# Reading a minibinder's interface, side chain by side chain

Our starting design is a 63-residue minibinder that lays two helices across the strands and loops of its target, a carboxypeptidase regulatory-like domain-containing protein from Gammaproteobacteria.

Starting design: SEEEEELKEQIDVTAIQIGKYAELAAKAAKEGDEEDAIFYFDTLIALIQNYIEMRDYLAKLQA

Target: MNFPVKATFAAATLMLLAGCSGVEIKGVVRDKPTGNPISSATVSVGKESTATDAMGSYTLEVSDTDQAMIVNAPGYFLYTKTIGKDTINDIDLMPRE

This is the structural model for those sequences.
């Protein structure tokens, strides 16, 4: 009596799935008073980070969604939130002054 | 004002994250995960500094 191939395949598949997945997040970073995009803002989740482009847009692949999202740019207060389940995270930064 | 309310919300969220990162730093240190402990502690310091700056700015808006 052979072991069922389906059970062996399912165990191997589960191991592969457990080892692989990140979550892609994306959005736009804007100046809160004006709504204008902020280029070169830094968006970080844990040790992973990226910068916004000329349109204020970012994309970041995140391996640990339990870490805080932290967004900053020169002249702005640091912004933080918990990502939750949202893959689109649009951020409005408050200027310091 | 909307600026005041947003600032209050960020102050509250930052305080929650300060508590979270203090626990993460302590756990990493206890487990001997030195690189993570340093990372969590550095993040904690940035959050605390930002918290203080926001609180001070809010006080100026309410003066």
């Amino acid at each position: 009596m052979n072991f069922p191939v389906k059970a062996t395949f399912a165990a191997a598949t589960l191991m592969l799935l457990a080892g692989c997945s990140g979550v892609e997040i994306k959005g736009v970073v804007r100046d809160k008073p004006t709504g204008n995009p902020i280029s070169s803002a830094t968006v970080s989740v844990g040790k992973e980070s990226t910068a916004t482009d000329a349109m204020g847009s970012y994309t970041l692949e995140v391996s640990d969604t339990d870490q805080a999202m932290i967004v900053n740019a020169p002249g702005y207060f640091l912004y933080t939130k918990t990502i939750g389940k949202d893959t689109i995270n649009d951020i409005d930064l408050m200027p310091r002054e | 004002s909307e600026e005041e309310e947003e600032l209050k919300e960020q102050i509250d969220v930052t305080a929650i994250q300060i508590g979270k990162y203090a626990e993460l730093a302590a756990k990493a240190a206890k487990e001997g995960d030195e690189e993570d402990a340093i990372f969590y502690f550095d993040t904690l310091i940035a959050l605390i500094q930002n918290y203080i700056e926001m609180r001070d700015y809010l006080a100026k808006l309410q003066a």

The first helix runs from the target's K32 and M94, past T80, to its D66 to A68 loop. The second runs from the target's K47 toward F77 and R96. All structures and outcomes here are computed, and none has been checked by experiment. Each mutant is made from, and compared with, the best design so far, which we call the baseline.

## Along the first helix

For binding to the target, is Q to A at position 10 an upgrade or a downgrade? A large downgrade, the prediction says. The binder's Q10 rests against the target's Y79 and M94 and hydrogen bonds to the backbone of T80. The mutant has no reliable modelled placement, plausibly because alanine offers neither the reach nor the amide.

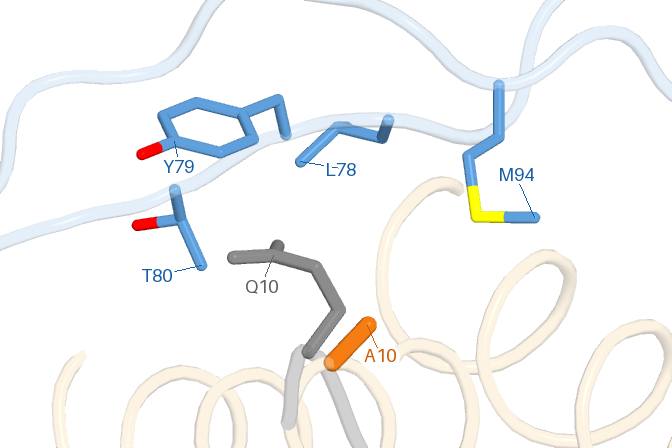
Q to A at position 10, with the old side chain gray, the new one orange, and target residues L78, Y79, T80 and M94 blue. These views use one predicted model apiece and draw its polar contacts as dashes; the description keeps to bonds found in a majority of the models.

How would L to F at position 24 change the interaction? It is predicted to strengthen it greatly. Leucine has no consistent contact here, while phenylalanine just grazes the target's D66 and Q67, and the binder's L47 loses its packing against target T80. The ring may help cover the loop, though so light a touch hardly explains the gain. This mutant becomes the baseline.

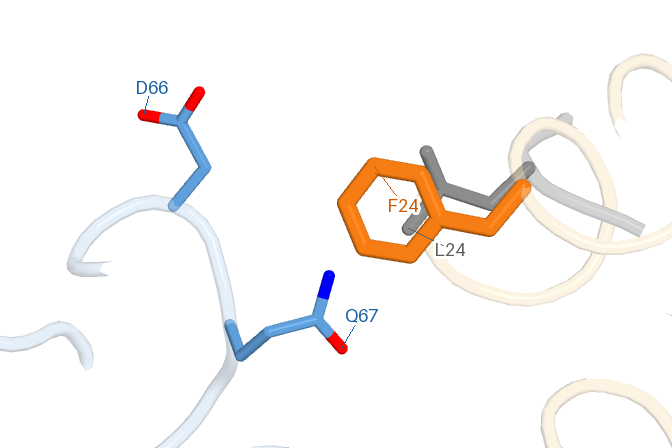
L to F at position 24, beside target D66 and Q67.

## Around the target's F77 and the adjoining strand

With F to N at position 39 and E to D at position 53, would you call the result a stronger or weaker binder? Weaker, as modelled. Both sit on the second helix. Asparagine gives up the ring's contact with target G46 and K47, while aspartate keeps both the contact with target F77 and the salt bridge to R96. That points toward position 39, without isolating it.

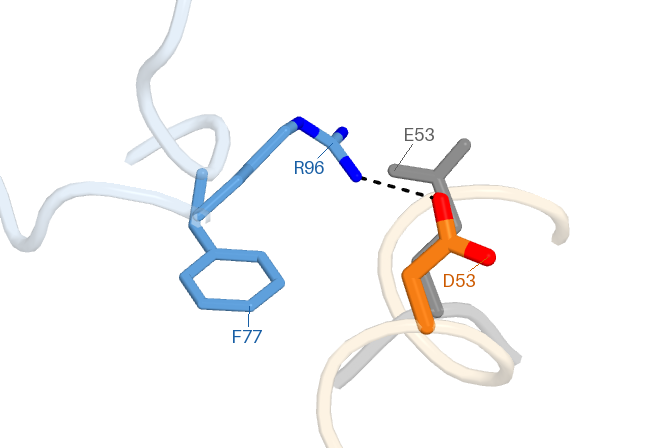
E to D at position 53, with target F77 and R96.

Would M to I at position 54 make the design bind any differently from the baseline? Yes, it is expected to bind more weakly. Both side chains meet target F77, and the mutant even adds packing elsewhere, through the binder's E3, L7 and L47. The contacts do not explain the loss, but flexible methionine may fit the ring better.

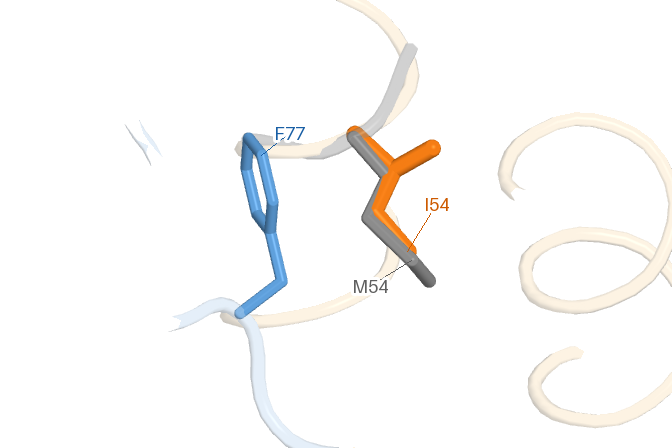
M to I at position 54, next to target F77.

Does Y to I at position 57 do anything to binding at all? Yes, it sharply weakens predicted binding. Near the end of the second helix, Y57 lies against target F77, and with isoleucine no trustworthy arrangement of the complex emerges. A broad aromatic face probably suits F77 better than a compact, branched group.

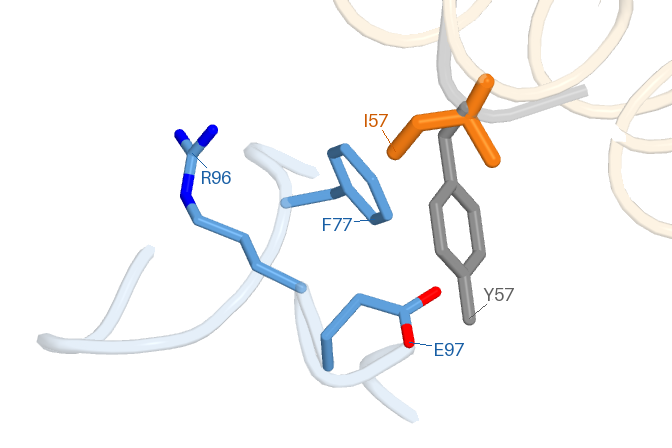
Y to I at position 57, with target F77, R96 and E97.

Is Q to K at position 10 an upgrade or a downgrade? A steep computed downgrade, with no dependable bound structure. Lysine has the length to reach target Y79 and M94, but it brings a charge and cannot accept a hydrogen bond. This suggests that length alone cannot stand in for glutamine's amide at the T80 backbone.

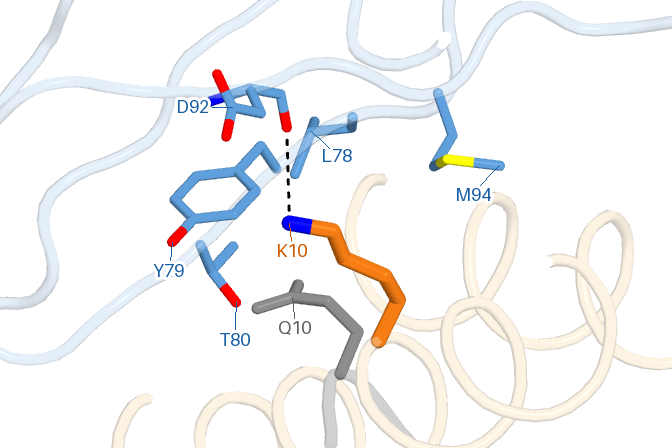
Q to K at position 10, among target Y79, T80, D92 and M94.

How would T to N at position 14, together with M to L at position 54, change the interaction? It would weaken it, according to the prediction. On the first helix, asparagine settles against target T80, which threonine only brushes, and leucine keeps methionine's contact with target F77. The binder's Q17 and L47 also gain contacts. More contacts evidently need not mean a better fit, and neither replacement can be blamed alone.

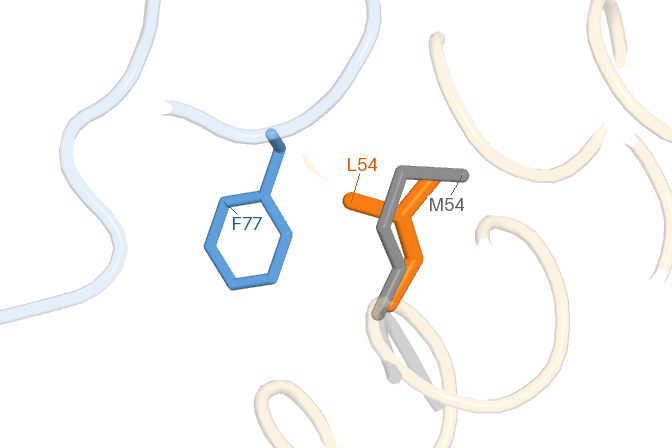
M to L at position 54, beside target F77.

Given L to I at position 47 and Y to V at position 57, would you expect a stronger or weaker binder? Much weaker, as computed. Isoleucine loses leucine's faint contacts with target I70, L78 and T80, while valine still reaches F77. Elsewhere, the binder's F24 packs against target Q67, and its Y21 loses a hydrogen bond to that residue. The result fits a need for a ring at position 57, though both replacements may contribute.

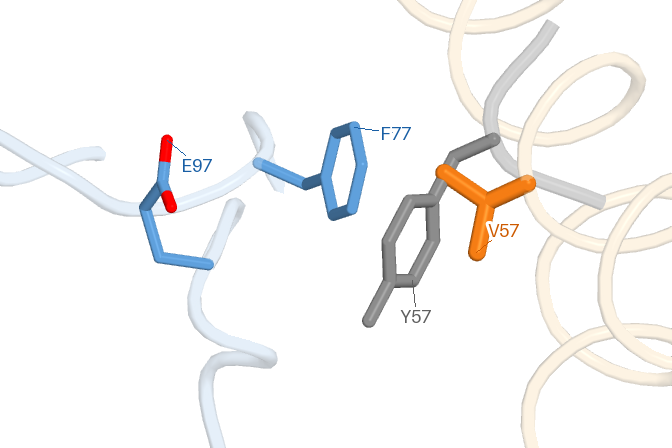
Y to V at position 57, with target F77 and E97.

## The target's K47 and Q67 loops

Would F to K at position 39 leave binding any different from the baseline? Yes, far weaker in the prediction. Phenylalanine covers target G46 and K47, whereas lysine scarcely reaches K47. Again the binder's F24 leans on target Q67 while Y21 loses its bond there. Trading a flat nonpolar surface for a positive charge beside another lysine is a likely cause.

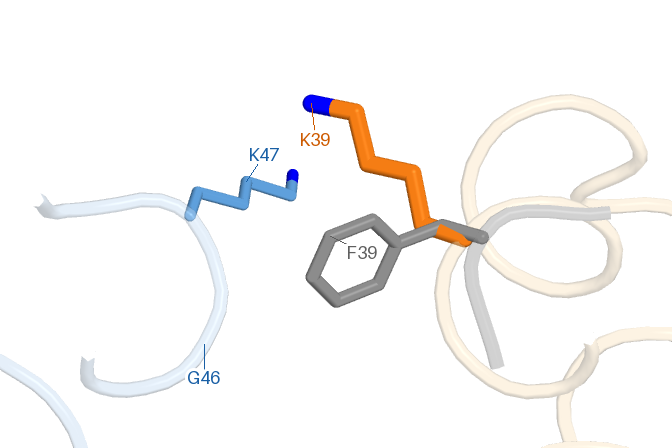
F to K at position 39, near target G46 and K47.

Do D to A at position 12 and Q to W at position 17 do anything to binding? Yes, they strengthen it in the model. Position 12 makes no lasting target contact either way. Glutamine at 17 touches target A68 and hydrogen bonds to T82. Tryptophan keeps both interactions and spreads over D66, Q67, T80 and T82, although the binder's Y21 stops packing against A68. The indole seems well suited, pairing a wide surface with a hydrogen bond donor. Both replacements join F24 in the baseline.

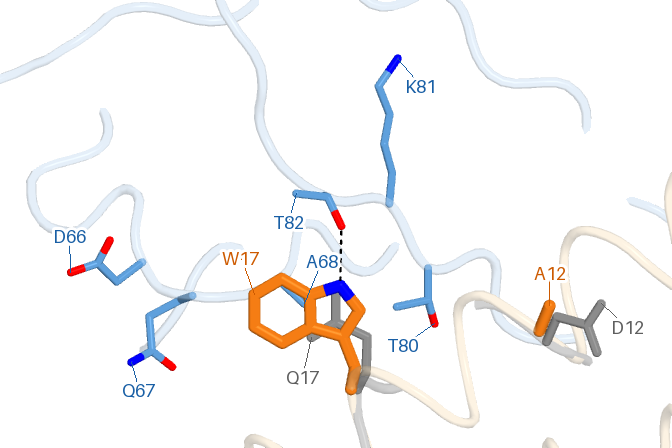
Q to W at position 17 and D to A at position 12, with target D66 to A68 and T80 to T82.

Is D to N at position 36 an upgrade or a downgrade? Neither; the prediction is a sideways move. On the second helix, aspartate's salt bridge with target K47 becomes a hydrogen bond from asparagine. A neutral polar partner appears to be enough for this lysine.

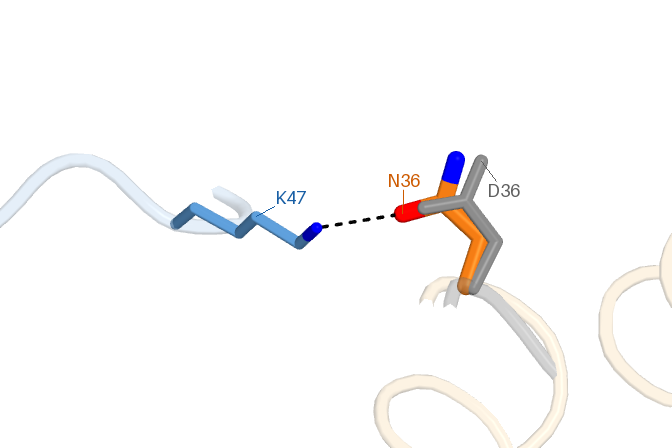
D to N at position 36, beside target K47.

## Across both helices

How would M to N at position 54 change the interaction? It is expected to weaken it. Methionine sits against target F77, which the shorter, polar asparagine only skims. The binder also loses E2's salt bridge to target K32 and L7's contact with target M94. Taken with isoleucine and leucine, this suggests a preference for a long, unbranched, nonpolar side chain.

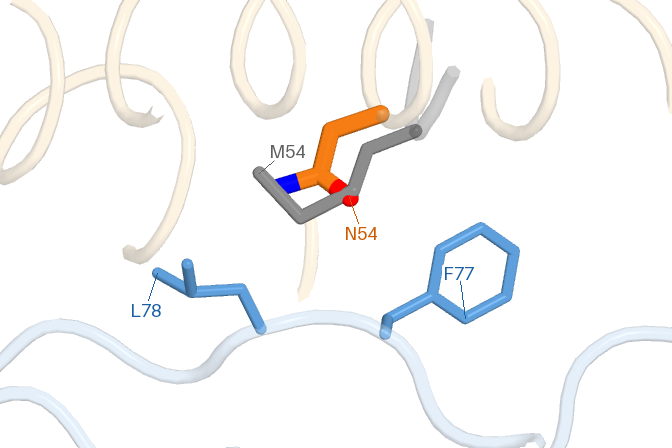
M to N at position 54, with target F77 and L78.

If Q to F at position 10 and Y to F at position 21 were made, would the binder be stronger or weaker? Far weaker, by prediction. F10 still meets target Y79 and M94 but cannot bond to the T80 backbone. F21 rests on target A68, without tyrosine's hydrogen bonds to Q67 and the A68 backbone. The binder's E2, W17 and E53 lose contacts too, while Y57 gains target R96. Packing seemingly cannot make up for the polar bonds, but we cannot divide the cost between the replacements.

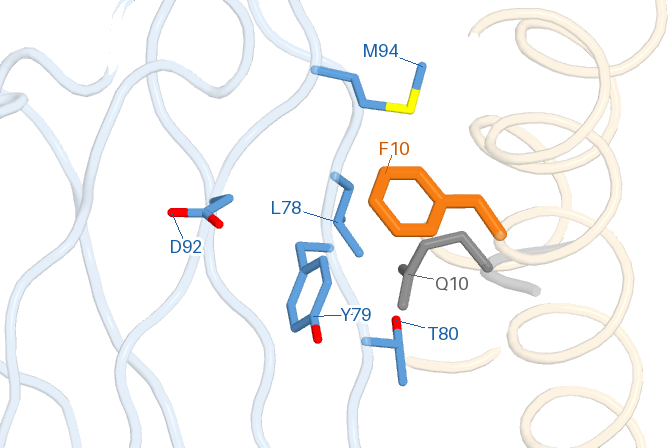
Q to F at position 10, among target Y79, T80, D92 and M94.

Would W to Q at position 17 make the design bind any differently? Yes, more weakly as modelled. Glutamine retains target A68 and the bond to T82, and the binder's Y21 regains its packing on A68, but the wider coverage disappears. Because the binder's A12 stays in place, this comparison shows that tryptophan itself contributes.

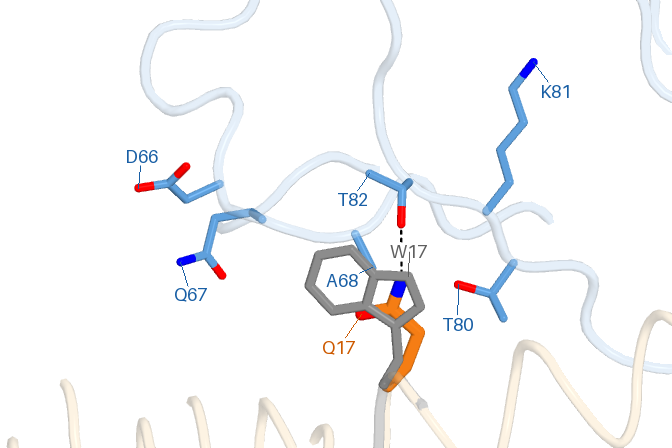
W to Q at position 17, with target D66 to A68 and T80 to T82.

Does Q to F at position 10, paired with N to L at position 50, do anything to binding? Yes, predicted binding falls a long way. F10 lies against target Y79 and T80, and L50 against L78 and T80, while packing shifts elsewhere and the binder's E2 loses its salt bridge. Both amide bonds to the target backbone, at T80 and L78, are gone. Covering backbone polar groups without partnering them may be costly, though position 50 is not tested alone.

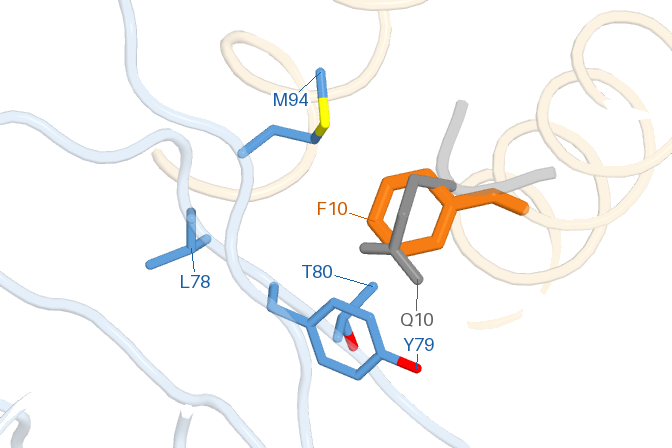
Q to F at position 10, with target L78, Y79, T80 and M94.

Is F to L at position 24, with E to K at position 53, an upgrade or a downgrade? Neither; computed binding is about the same. Leucine grazes target Q67 but no longer D66. Lysine keeps the contact with target F77, yet puts a like charge near R96 in place of a salt bridge. Perhaps the binder's W17 now covers the loop well enough to make F24 dispensable, and the bridge adds little, but the pair leaves both ideas unproven. The baseline stands.

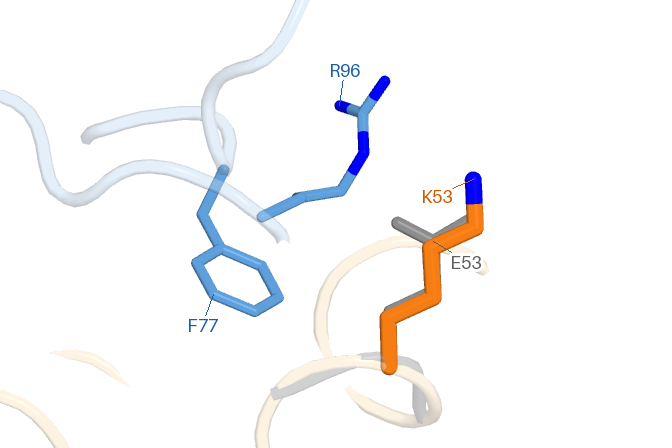
E to K at position 53, beside target F77 and R96.

## The whole interface

The best design of the series carries D to A at position 12, Q to W at position 17 and L to F at position 24. It is predicted to bind far better than the start, with a confidently modelled interface.

Its sequence: SEEEEELKEQIAVTAIWIGKYAEFAAKAAKEGDEEDAIFYFDTLIALIQNYIEMRDYLAKLQA

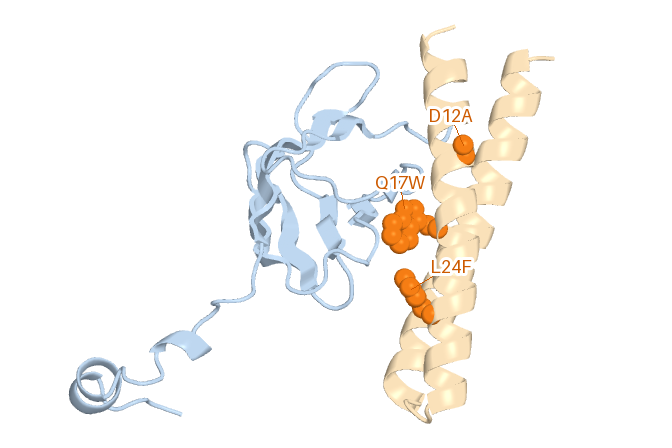
The whole final complex, with the target pale blue, the binder pale orange, and the side chains that differ from the start as orange spheres.

So what does this target want? On the binder's first helix, the predictions favor glutamine at 10 to bond with the target's T80 backbone, and tryptophan at 17 to span the Q67 loop and T80 to T82. Phenylalanine at 24 helps greatly with glutamine at 17, and may matter less beside tryptophan. On the second helix, they favor phenylalanine at 39 over target G46 and K47, with methionine at 54 and tyrosine at 57 against target F77.

The hydrogen bonds from the binder's Y21 and N50 look worth keeping, on the evidence of paired replacements only, while negative charges at 36 and, less certainly, 53 appear negotiable. The predictions argue against removing the amide at 10, putting lysine at 39, or offering F77 shorter, branched side chains at 54 and 57, even where they still touch it.